The target was the bacterial flagellar chaperone FliT.

Target sequence: MQVTEELNQINELLRRALDCLLTIPAEDEKTDELVSNLQELVSRRQTLLQALIEEVQSPELLEEQLELTATFEQHAKAIRQQRQELLALRSQNKRQVNVYKSIDANR

Starting antibody Fv, numbered sequentially along each chain: VH: EVQLVQSGAEVKKPGASVKVSCKASGYTFTDHAMHWVRQAPGQGLEWIGYIVPLWGKATYARKFQGRVTMTADTSTSTVYMELSSLRSEDTAVYYCARLDISLGYYFAYWGQGTLVTVSS VL: DVQVTQSPSSLSASVGDRVTITCRSSQSVLNNKGKNHLSWYLHKPGKAPQLLIYEASKRASGVPDRFSGSGSGTDFTLTISSLQPEDFATYYCQQSNLLPLTFGQGTKVEIK

The two are predicted to dock like this:
């Protein structure tokens, strides 16, 4: 009852955060706050799901939550990959600039 | 291409325990619960319980509470069902089975079955 | 617990016969989305059970047209319109609306 209501609220917030992160460019400053909120929502959801399994009587409800978990993890993986690629690209560009500075200094 | 492959037949004496394995492939192991069902000779199908591998948590039918333990190993995509204090009426074929979400949560996938024989 | 009772326990029939098996649950298996969580399985010795019908009336993939299901709430029927030699088996209904999951006691169909 209370676990189910809080779970529904967390699922809605998580869905909105993931949708936003998938449609906003990874370079947007707002993404850092959304990623932090995402991690907190995922952690809280996992706690609620473990409590739910002790009370669940509906096989349908259980499998629906497992399917939703898979969807959330798929989206979160895509977001992590996008951000890892961006960070790698920025690191490569920083190294190229430093190489030019090193060459110029030796002149 | 979902496949559930179970361990081989077992012969046990009364009072012993048996541990049956079920290796899953063709889907993401942690996305679904795994159920166990048995059939004793001349009897109908009987639901034993399920485990949720994602959380390592299980639910058992009242008849088996206290004698059955289900575990999951996510690194090998394998679930285990252990039945203790075996009696002759535990002689049965034991199946692992998984629901198909697109079919409205019915058992579409079954292991090949594991015959457990309990005799003195 | 939801008890599920099948009738008859066994029957003998000839190839080509129409066979009807009934299933009654002790309480409704209709969920809050309007779906009947009742299924039918075919089971032969030495083989895993095979899903025939789900949601009371929908045939699983690859199941021949001669198998049909009907009913709602507490009363359900499996019909085999023209029995074939491969249809010799034991048939089970099963409810999945509430835990514990429960099966009917089975109906053994013997071919004369």
């Amino acid at each position: 009852m209370q676990v189910t209501e809080e779970l529904n609220q967390i699922n809605e917030l998580l869905r909105r955060a993931l949708d936003c992160l998938l449609t906003i460019p990874a370079e947007d400053e707002k993404t850092d706050e959304l990623v932090s909120n995402l991690q907190e929502l995922v952690s809280r959801r996992q706690t609620l799901l473990q409590a739910l399994i002790e009370e669940v009587q509906s096989p349908e409800l259980l499998e629906e939550q497992l399917e939703l978990t898979a969807t959330f993890e798929q989206h979160a993986k895509a977001i992590r990959q996008q951000r890892q690629e961006l960070l790698a690209l920025r690191s490569q560009n920083k190294r190229q600039v430093n190489v030019y500075k090193s060459i110029d200094a030796n002149r | 291409e979902v496949q559930l492959v179970q361990s081989g037949a077992e012969v046990k004496k009364p009072g012993a325990s048996v541990k049956v394995s079920c290796k899953a492939s063709g889907y993401t192991f942690t996305d679904h619960a795994m159920h166990w069902v048995r059939q004793a000779p001349g009897q109908g199908l009987e639901w034993i319980g399920y485990i949720v591998p994602l959380w390592g948590k299980a639910t058992y039918a009242r008849k088996f509470q206290g004698r059955v333990t289900m575990t999951a190993d996510t690194s090998t995509s394998t679930v285990y069902m252990e039945l203790s204090s075996l009696r002759s009426e535990d002689t049965a074929v034991y199946y692992c089975a998984r629901l198909d979400i697109s079919l409205g949560y019915y058992f579409a996938y079954w292991g090949q079955g594991t015959l457990v024989t309990v005799s003195s | 617990d939801v008890q599920v009772t099948q009738s008859p326990s066994s029957l003998s029939a000839s190839v080509g016969d129409r066979v009807t098996i009934t299933c009654r649950s002790s309480q409704s298996v209709l969920n809050n989305k309007g779906k009947n969580h009742l299924s039918w399985y075919l089971h032969k010795p030495g083989k895993a059970p095979q899903l025939l019908i789900y949601e009371a009336s929908k045939r699983a993939s690859g199941v021949p047209d001669r198998f049909s299901g009907s009913g709602s709430g507490t009363d359900f029927t499996l019909t085999i319109s023209s029995l074939q030699p491969e249809d010799f088996a034991t048939y089970y209904c099963q409810q999945s609306n509430l835990l514990p999951l429960t099966f009917g006691q089975g109906t053994k169909v013997e071919i004369k």

All structures and binding outcomes here were computed, not measured.

## Variant 1: L:K33Y

L:K33Y was predicted to be unfavorable for binding (L: marks the light chain and H: the heavy, while target residues have no prefix). In CDR-L1, L:Lys33 had formed salt bridges with Glu60 and Glu64. The tyrosine variant could not be placed on the target with confidence, plausibly because a neutral ring could not replace that charge pairing. The starting design remained the template, the best design so far and the basis for the next variant.

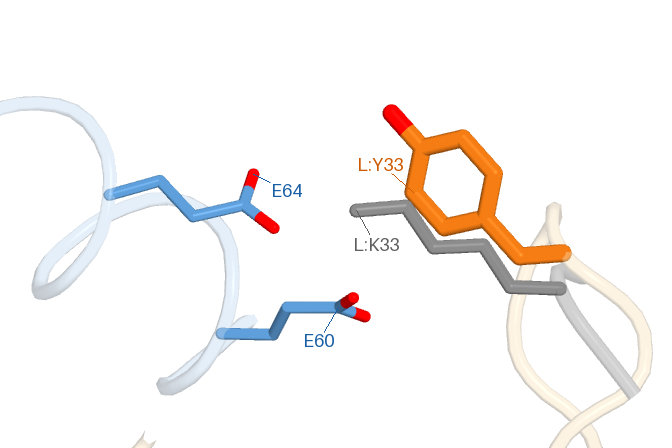
L:K33Y beside Glu60 and Glu64, with the old side chain in gray, the new one in orange and target residues in blue. The close-ups each come from a single predicted structure, whose polar contacts are dashed; the text goes by what most predictions agree on, which may be fewer bonds.

## Variant 2: L:L98G

In predicted binding, L:L98G made the antibody inferior to the template. L:Leu98 in CDR-L3 had rested against Gln57, and no reliable complex emerged with glycine. Removing the side chain probably cost that contact and may have loosened the loop.

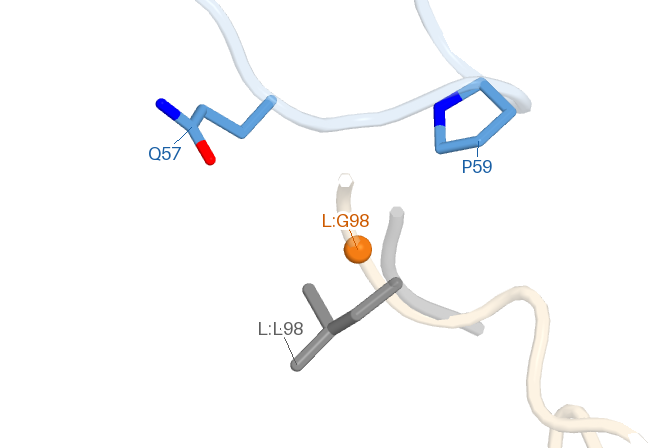
L:L98G with target residues Gln57 and Pro59.

## Variant 3: L:L101W

Next came L:L101W, which badly hurt predicted binding. L:Leu101 in CDR-L3 had only grazed Pro59, and the variant had no convincing binding mode. A small contact need not mean spare room, and tryptophan may have crowded Pro59 or the neighboring antibody loops.

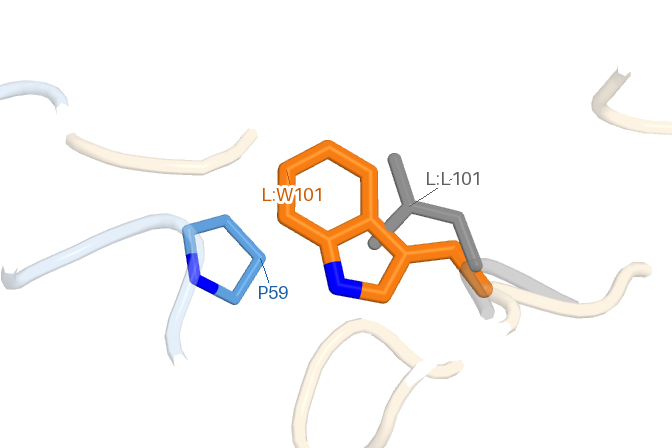
L:L101W near Pro59, with the variant laid onto the earlier design's pose.

## Variant 4: H:I101R

H:I101R was computed to favor binding and gave the new template. H:Ile101 in CDR-H3 had leaned on Glu67. Arginine kept that contact, reached Leu66, and formed both a salt bridge with Glu63 and a hydrogen bond to its backbone. The longer side chain's reach apparently outweighed the loss of the hydrogen bond from H:His32 to Glu63.

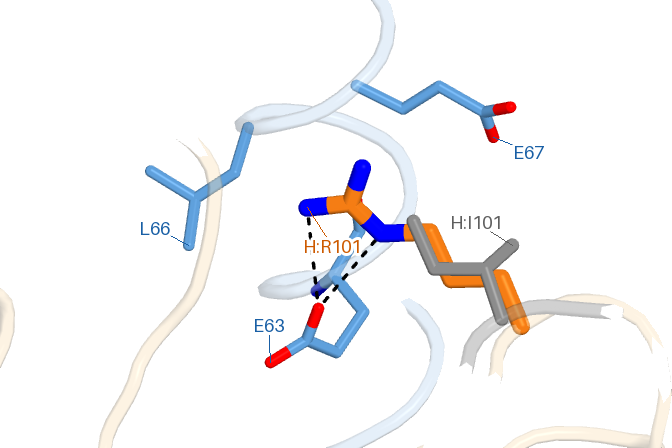
H:I101R with Glu63, Leu66 and Glu67.

## Variant 5: H:L99I

For expected binding, H:L99I left the antibody on par with the template and was not kept. Leucine and isoleucine both lay against Glu63 from this CDR-H3 position, suggesting that the branching of the side chain mattered little.

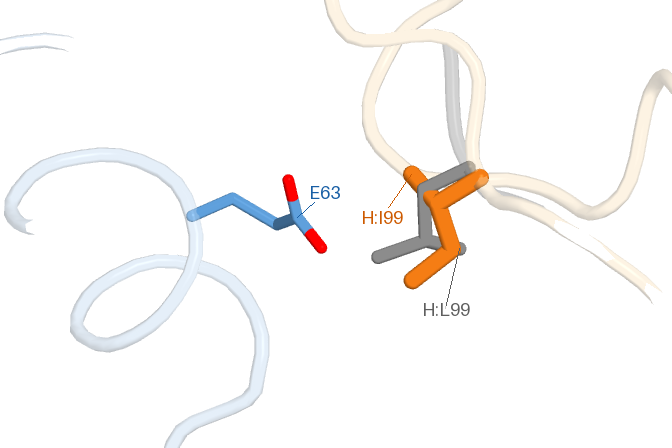
H:L99I beside the target's Glu63.

## Variant 6: H:Y105L

The next mutation, H:Y105L, hardly changed predicted binding, and the template stood. H:Tyr105 in CDR-H3 had covered Glu60 and Glu63, whereas leucine met Pro59 and Glu60. H:Arg101 gave up its bonds to Glu63 and its contact with Leu66 for a salt bridge with Glu64, while H:His32 regained its hydrogen bond to Glu63. These exchanges seemed to cancel out.

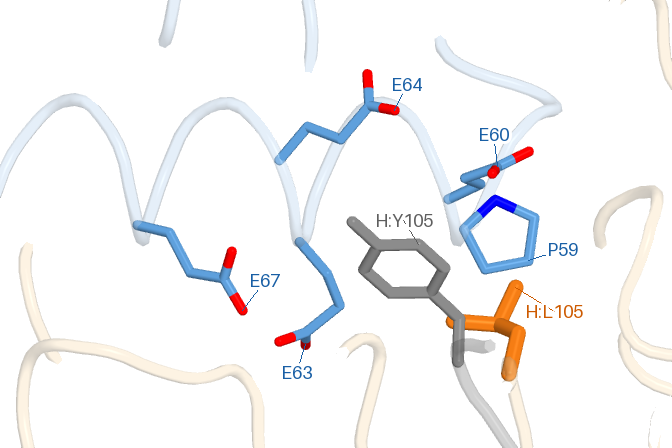
H:Y105L among Pro59, Glu60, Glu63, Glu64 and Glu67.

## Variant 7: H:Y105K

H:Y105K was predicted to be strongly unfavorable for binding. Where tyrosine had packed against Glu60 and Glu63, lysine yielded no trustworthy complex, despite the nearby acids. Since leucine had been tolerated, the position probably needed uncharged packing, and shielding a lysine from water may have cost more than any salt bridge repaid.

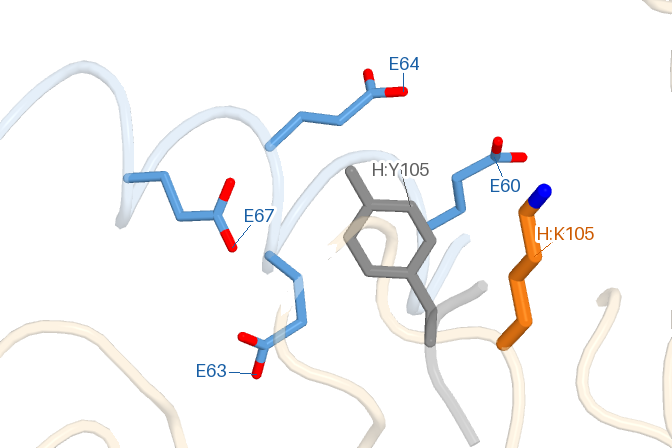
H:Y105K with Glu60, Glu63, Glu64 and Glu67.

## Variant 8: L:L99F

In modelled binding, L:L99F made the antibody superior to the template, and it was carried forward. L:Leu99 in CDR-L3 had contacted Val56, Gln57 and Pro59, with a main-chain hydrogen bond to the backbone of Gln57. Phenylalanine preserved all of this and added Ser58 and Leu62, although H:Val52 lost touch with Leu62. The broad ring likely fitted better where the target's loop joined the helix.

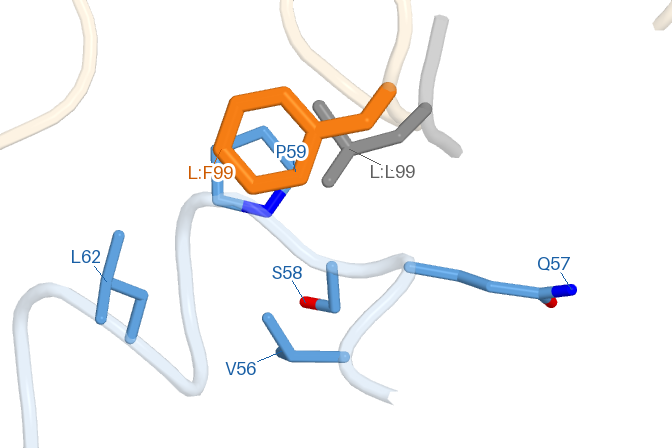
L:L99F against Val56, Gln57, Ser58, Pro59 and Leu62.

## Variant 9: H:A33L/L:L98I

The pair H:A33L/L:L98I made little difference to predicted binding and was set aside. In CDR-H1, H:Ala33 had only skimmed Glu63 and Leu66, while leucine packed against both and Leu62. Meanwhile, L:Ile98 merely brushed Gln57 and Pro59, losing leucine's firmer contact with Gln57. A gain may have offset a loss, or neither mutation may have mattered much.

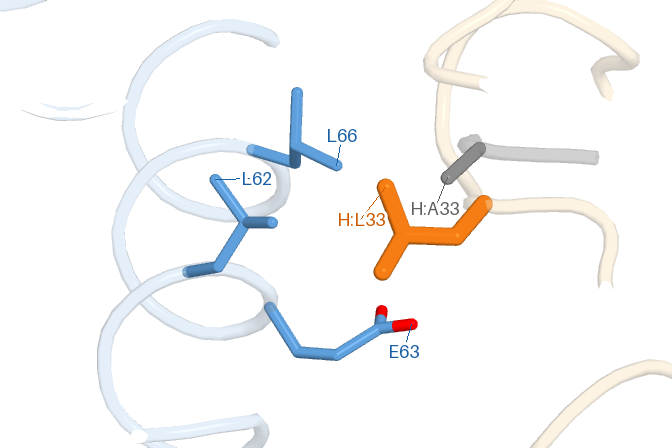
H:A33L with Leu62, Glu63 and Leu66.

## Variant 10: H:L99H/L:S96V

H:L99H/L:S96V was neutral for computed binding and was not adopted. Histidine replaced the packing of H:Leu99 against Glu63 with faint contacts to Pro59 and Glu63. In CDR-L3, L:Val96 stayed at the fringe of Pro59, as serine had. Neither position appeared to bear much of the interface.

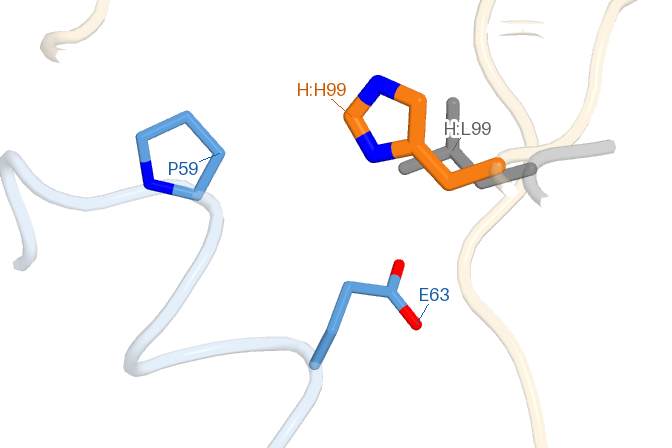
H:L99H near Pro59 and Glu63.

## Variant 11: H:W55F/H:Y105M

H:W55F/H:Y105M lifted predicted binding above that of the template, and both mutations were kept. In CDR-H2, H:Trp55 had touched Leu49, Ile53 and Leu66, whereas the smaller phenylalanine lay along one helix, on Gln46, Leu49, Gln50 and Ile53. H:Met105 retained the contacts that tyrosine made in this template, with Pro59, Glu60 and Glu63.

Elsewhere, H:His32 and the backbone of H:Ala33 regained hydrogen bonds to Glu63, and H:Val52 returned to Leu62. H:Leu99 stopped packing against Glu63, as did L:Lys33 against Glu60. Slimmer side chains may have let the loops settle better, but neither mutation could be credited alone.

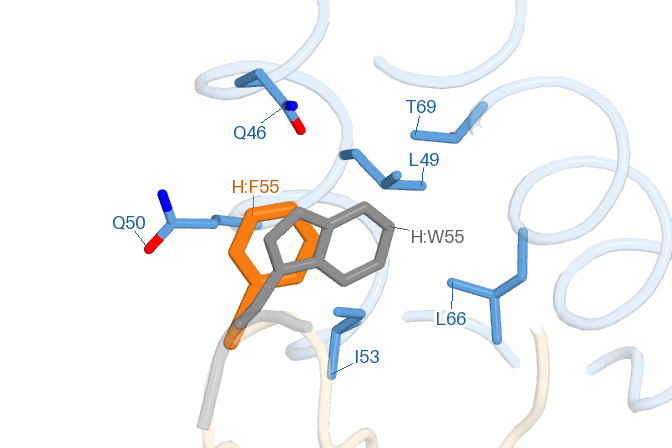
H:W55F with Gln46, Leu49, Gln50, Ile53, Leu66 and Thr69.

## Variant 12: H:H32L/L:F99L

Next was H:H32L/L:F99L, which sharply weakened predicted binding. H:Leu32 in CDR-H1 touched Leu66 but could not supply histidine's hydrogen bond to Glu63, and the return to L:Leu99 gave up Ser58 and Leu62. The H:Ala33 bond to Glu63 and the H:Val52 contact with Leu62 also disappeared. L:His37 gained packing against Glu60, and H:Asp31 reached Ala70 but came close to the like charge of Glu73. Variant 8 suggested that losing phenylalanine contributed, while the share due to H:H32L remained unresolved.

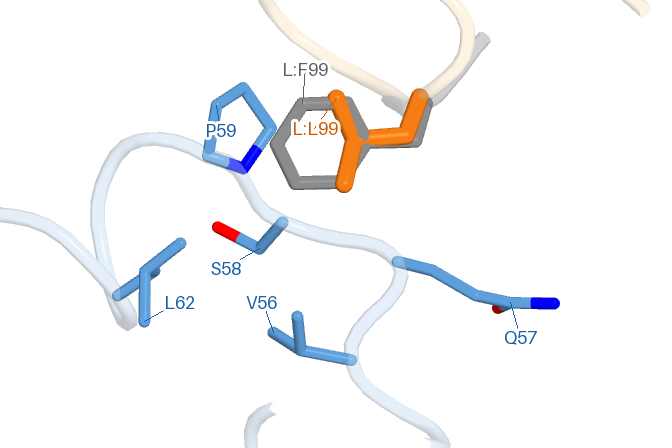
L:F99L beside Val56, Gln57, Ser58, Pro59 and Leu62.

## Variant 13: H:R101M

H:R101M was predicted to be neutral for binding, so arginine stayed. In this template, H:Arg101 lay across Glu60, Glu63 and Glu64 and formed a salt bridge with Glu67. Methionine packed against Glu63, Glu64 and Glu67 without any charge. Arginine's earlier advantage over isoleucine may therefore have owed more to length and flexibility than to charge.

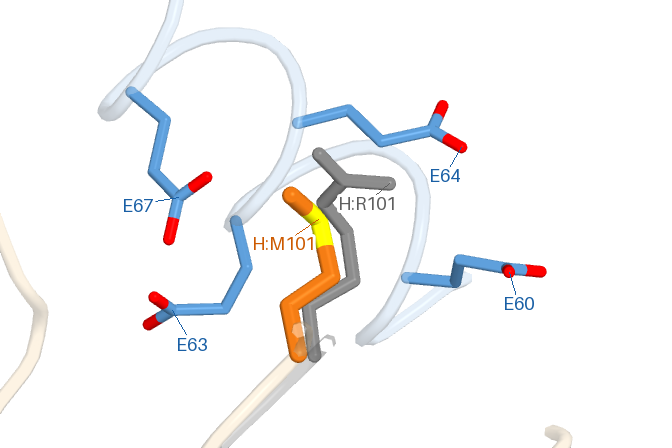
H:R101M among Glu60, Glu63, Glu64 and Glu67.

## Variant 14: H:D31R

In expected binding, H:D31R left the antibody level with the template and was not retained. H:Asp31 in CDR-H1 had made only glancing contacts with Glu63, Leu66, Glu67 and Ala70. Arginine rested on Glu67 and Ala70 but formed no salt bridge, perhaps explaining why reversing the charge brought no clear benefit.

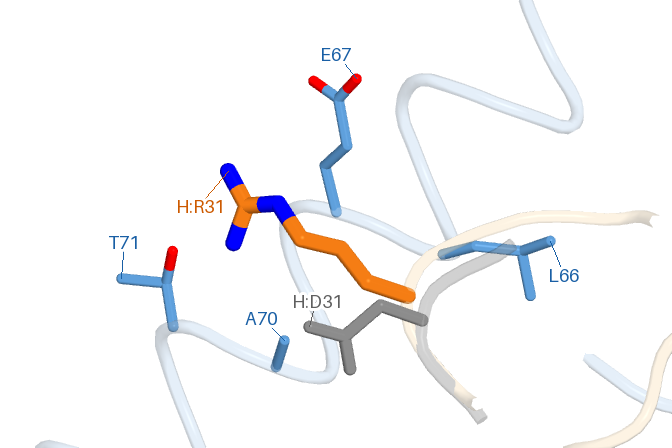
H:D31R near Leu66, Glu67, Ala70 and Thr71.

## Variant 15: L:K33R

With L:K33R, predicted binding was essentially unchanged, and lysine stayed. L:Lys33 had paired with Glu64 in this template, while arginine bridged both Glu60 and Glu64. Together with the tyrosine result, this suggested that positive charge mattered here more than which residue supplied it.

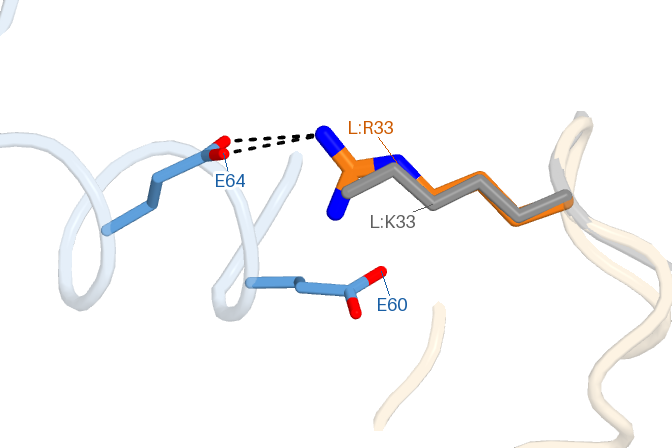
L:K33R beside Glu60 and Glu64.

## Variant 16: H:Y50Q/L:L98N

H:Y50Q/L:L98N was neutral for modelled binding and was not carried forward. H:Tyr50 in CDR-H2 had packed against Leu62, and L:Leu98 against Gln57. Their polar replacements made only marginal contacts, and H:Val52 also lost Leu62. The contacts did not explain why this thinner interface fared about as well.

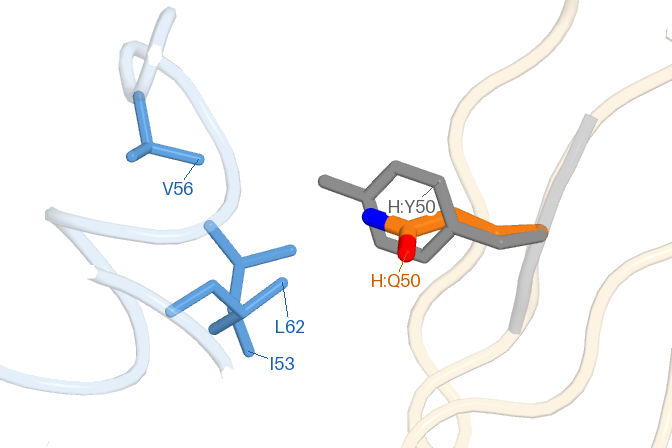
H:Y50Q with Ile53, Val56 and Leu62.

## Variant 17: H:V52G

In predicted binding, H:V52G made the antibody far inferior to the template. H:Val52 in CDR-H2 had sat against Ile53, Leu62 and Leu66, a hydrophobic patch spanning two helices. Glycine made no lasting contact, and H:Lys57 lost its packing against Gln50. The mutation probably left a cavity over the patch and may have made the loop more mobile.

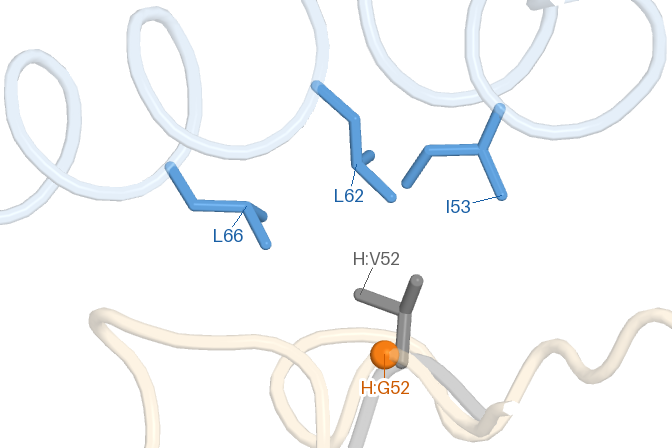
H:V52G facing Ile53, Leu62 and Leu66.

## The best design and what FliT favored

Variant 11 was the best overall, carrying H:W55F/H:I101R/H:Y105M/L:L99F. It was predicted to bind far better than the starting design, with a confidently modelled interface.

Final sequence: VH: EVQLVQSGAEVKKPGASVKVSCKASGYTFTDHAMHWVRQAPGQGLEWIGYIVPLFGKATYARKFQGRVTMTADTSTSTVYMELSSLRSEDTAVYYCARLDRSLGMYFAYWGQGTLVTVSS VL: DVQVTQSPSSLSASVGDRVTITCRSSQSVLNNKGKNHLSWYLHKPGKAPQLLIYEASKRASGVPDRFSGSGSGTDFTLTISSLQPEDFATYYCQQSNLFPLTFGQGTKVEIK

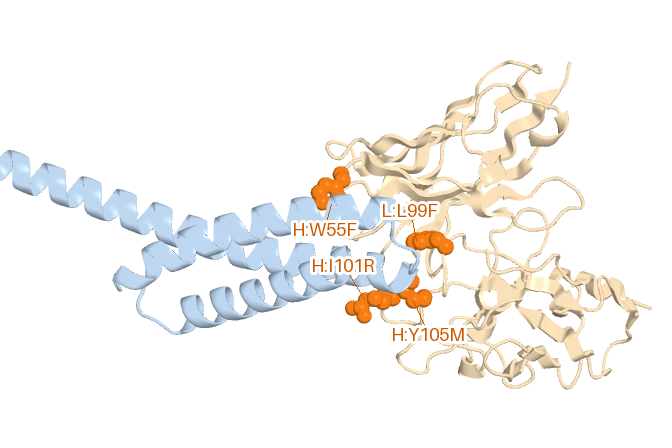
The whole final complex, with the target in pale blue, the antibody in pale orange and side chains that differ from the start as orange spheres.

The predictions favored hydrophobic cover for the patch around Ile53, Leu62 and Leu66 and the adjoining loop. H:Val52 supplied a compact side chain over the patch, while L:Phe99 spread an aromatic ring from Val56 to Leu62 and kept a backbone hydrogen bond to Gln57. H:Phe55 along the Gln46 to Ile53 helix and H:Met105 over Pro59, Glu60 and Glu63 were favored as a pair.

On the acidic face, the preferred chemistry depended on position: lysine or arginine at L:33, a long flexible side chain such as arginine or methionine at H:101, and an uncharged packing residue at H:105. The best model also held Glu63 through hydrogen bonds from H:His32 and the H:Ala33 backbone, held Glu60 through L:Asn31 and L:His37, and paired H:Lys57 with Glu54, although none of these interactions was tested in isolation.

The predictions argued against glycine at H:52 or L:98, tryptophan at L:101, tyrosine at L:33, and leucine at H:32 and L:99 together. They also cautioned against adding positive charge simply because glutamates lay nearby, since arginine at H:31 brought no clear gain and lysine at H:105 greatly weakened predicted binding.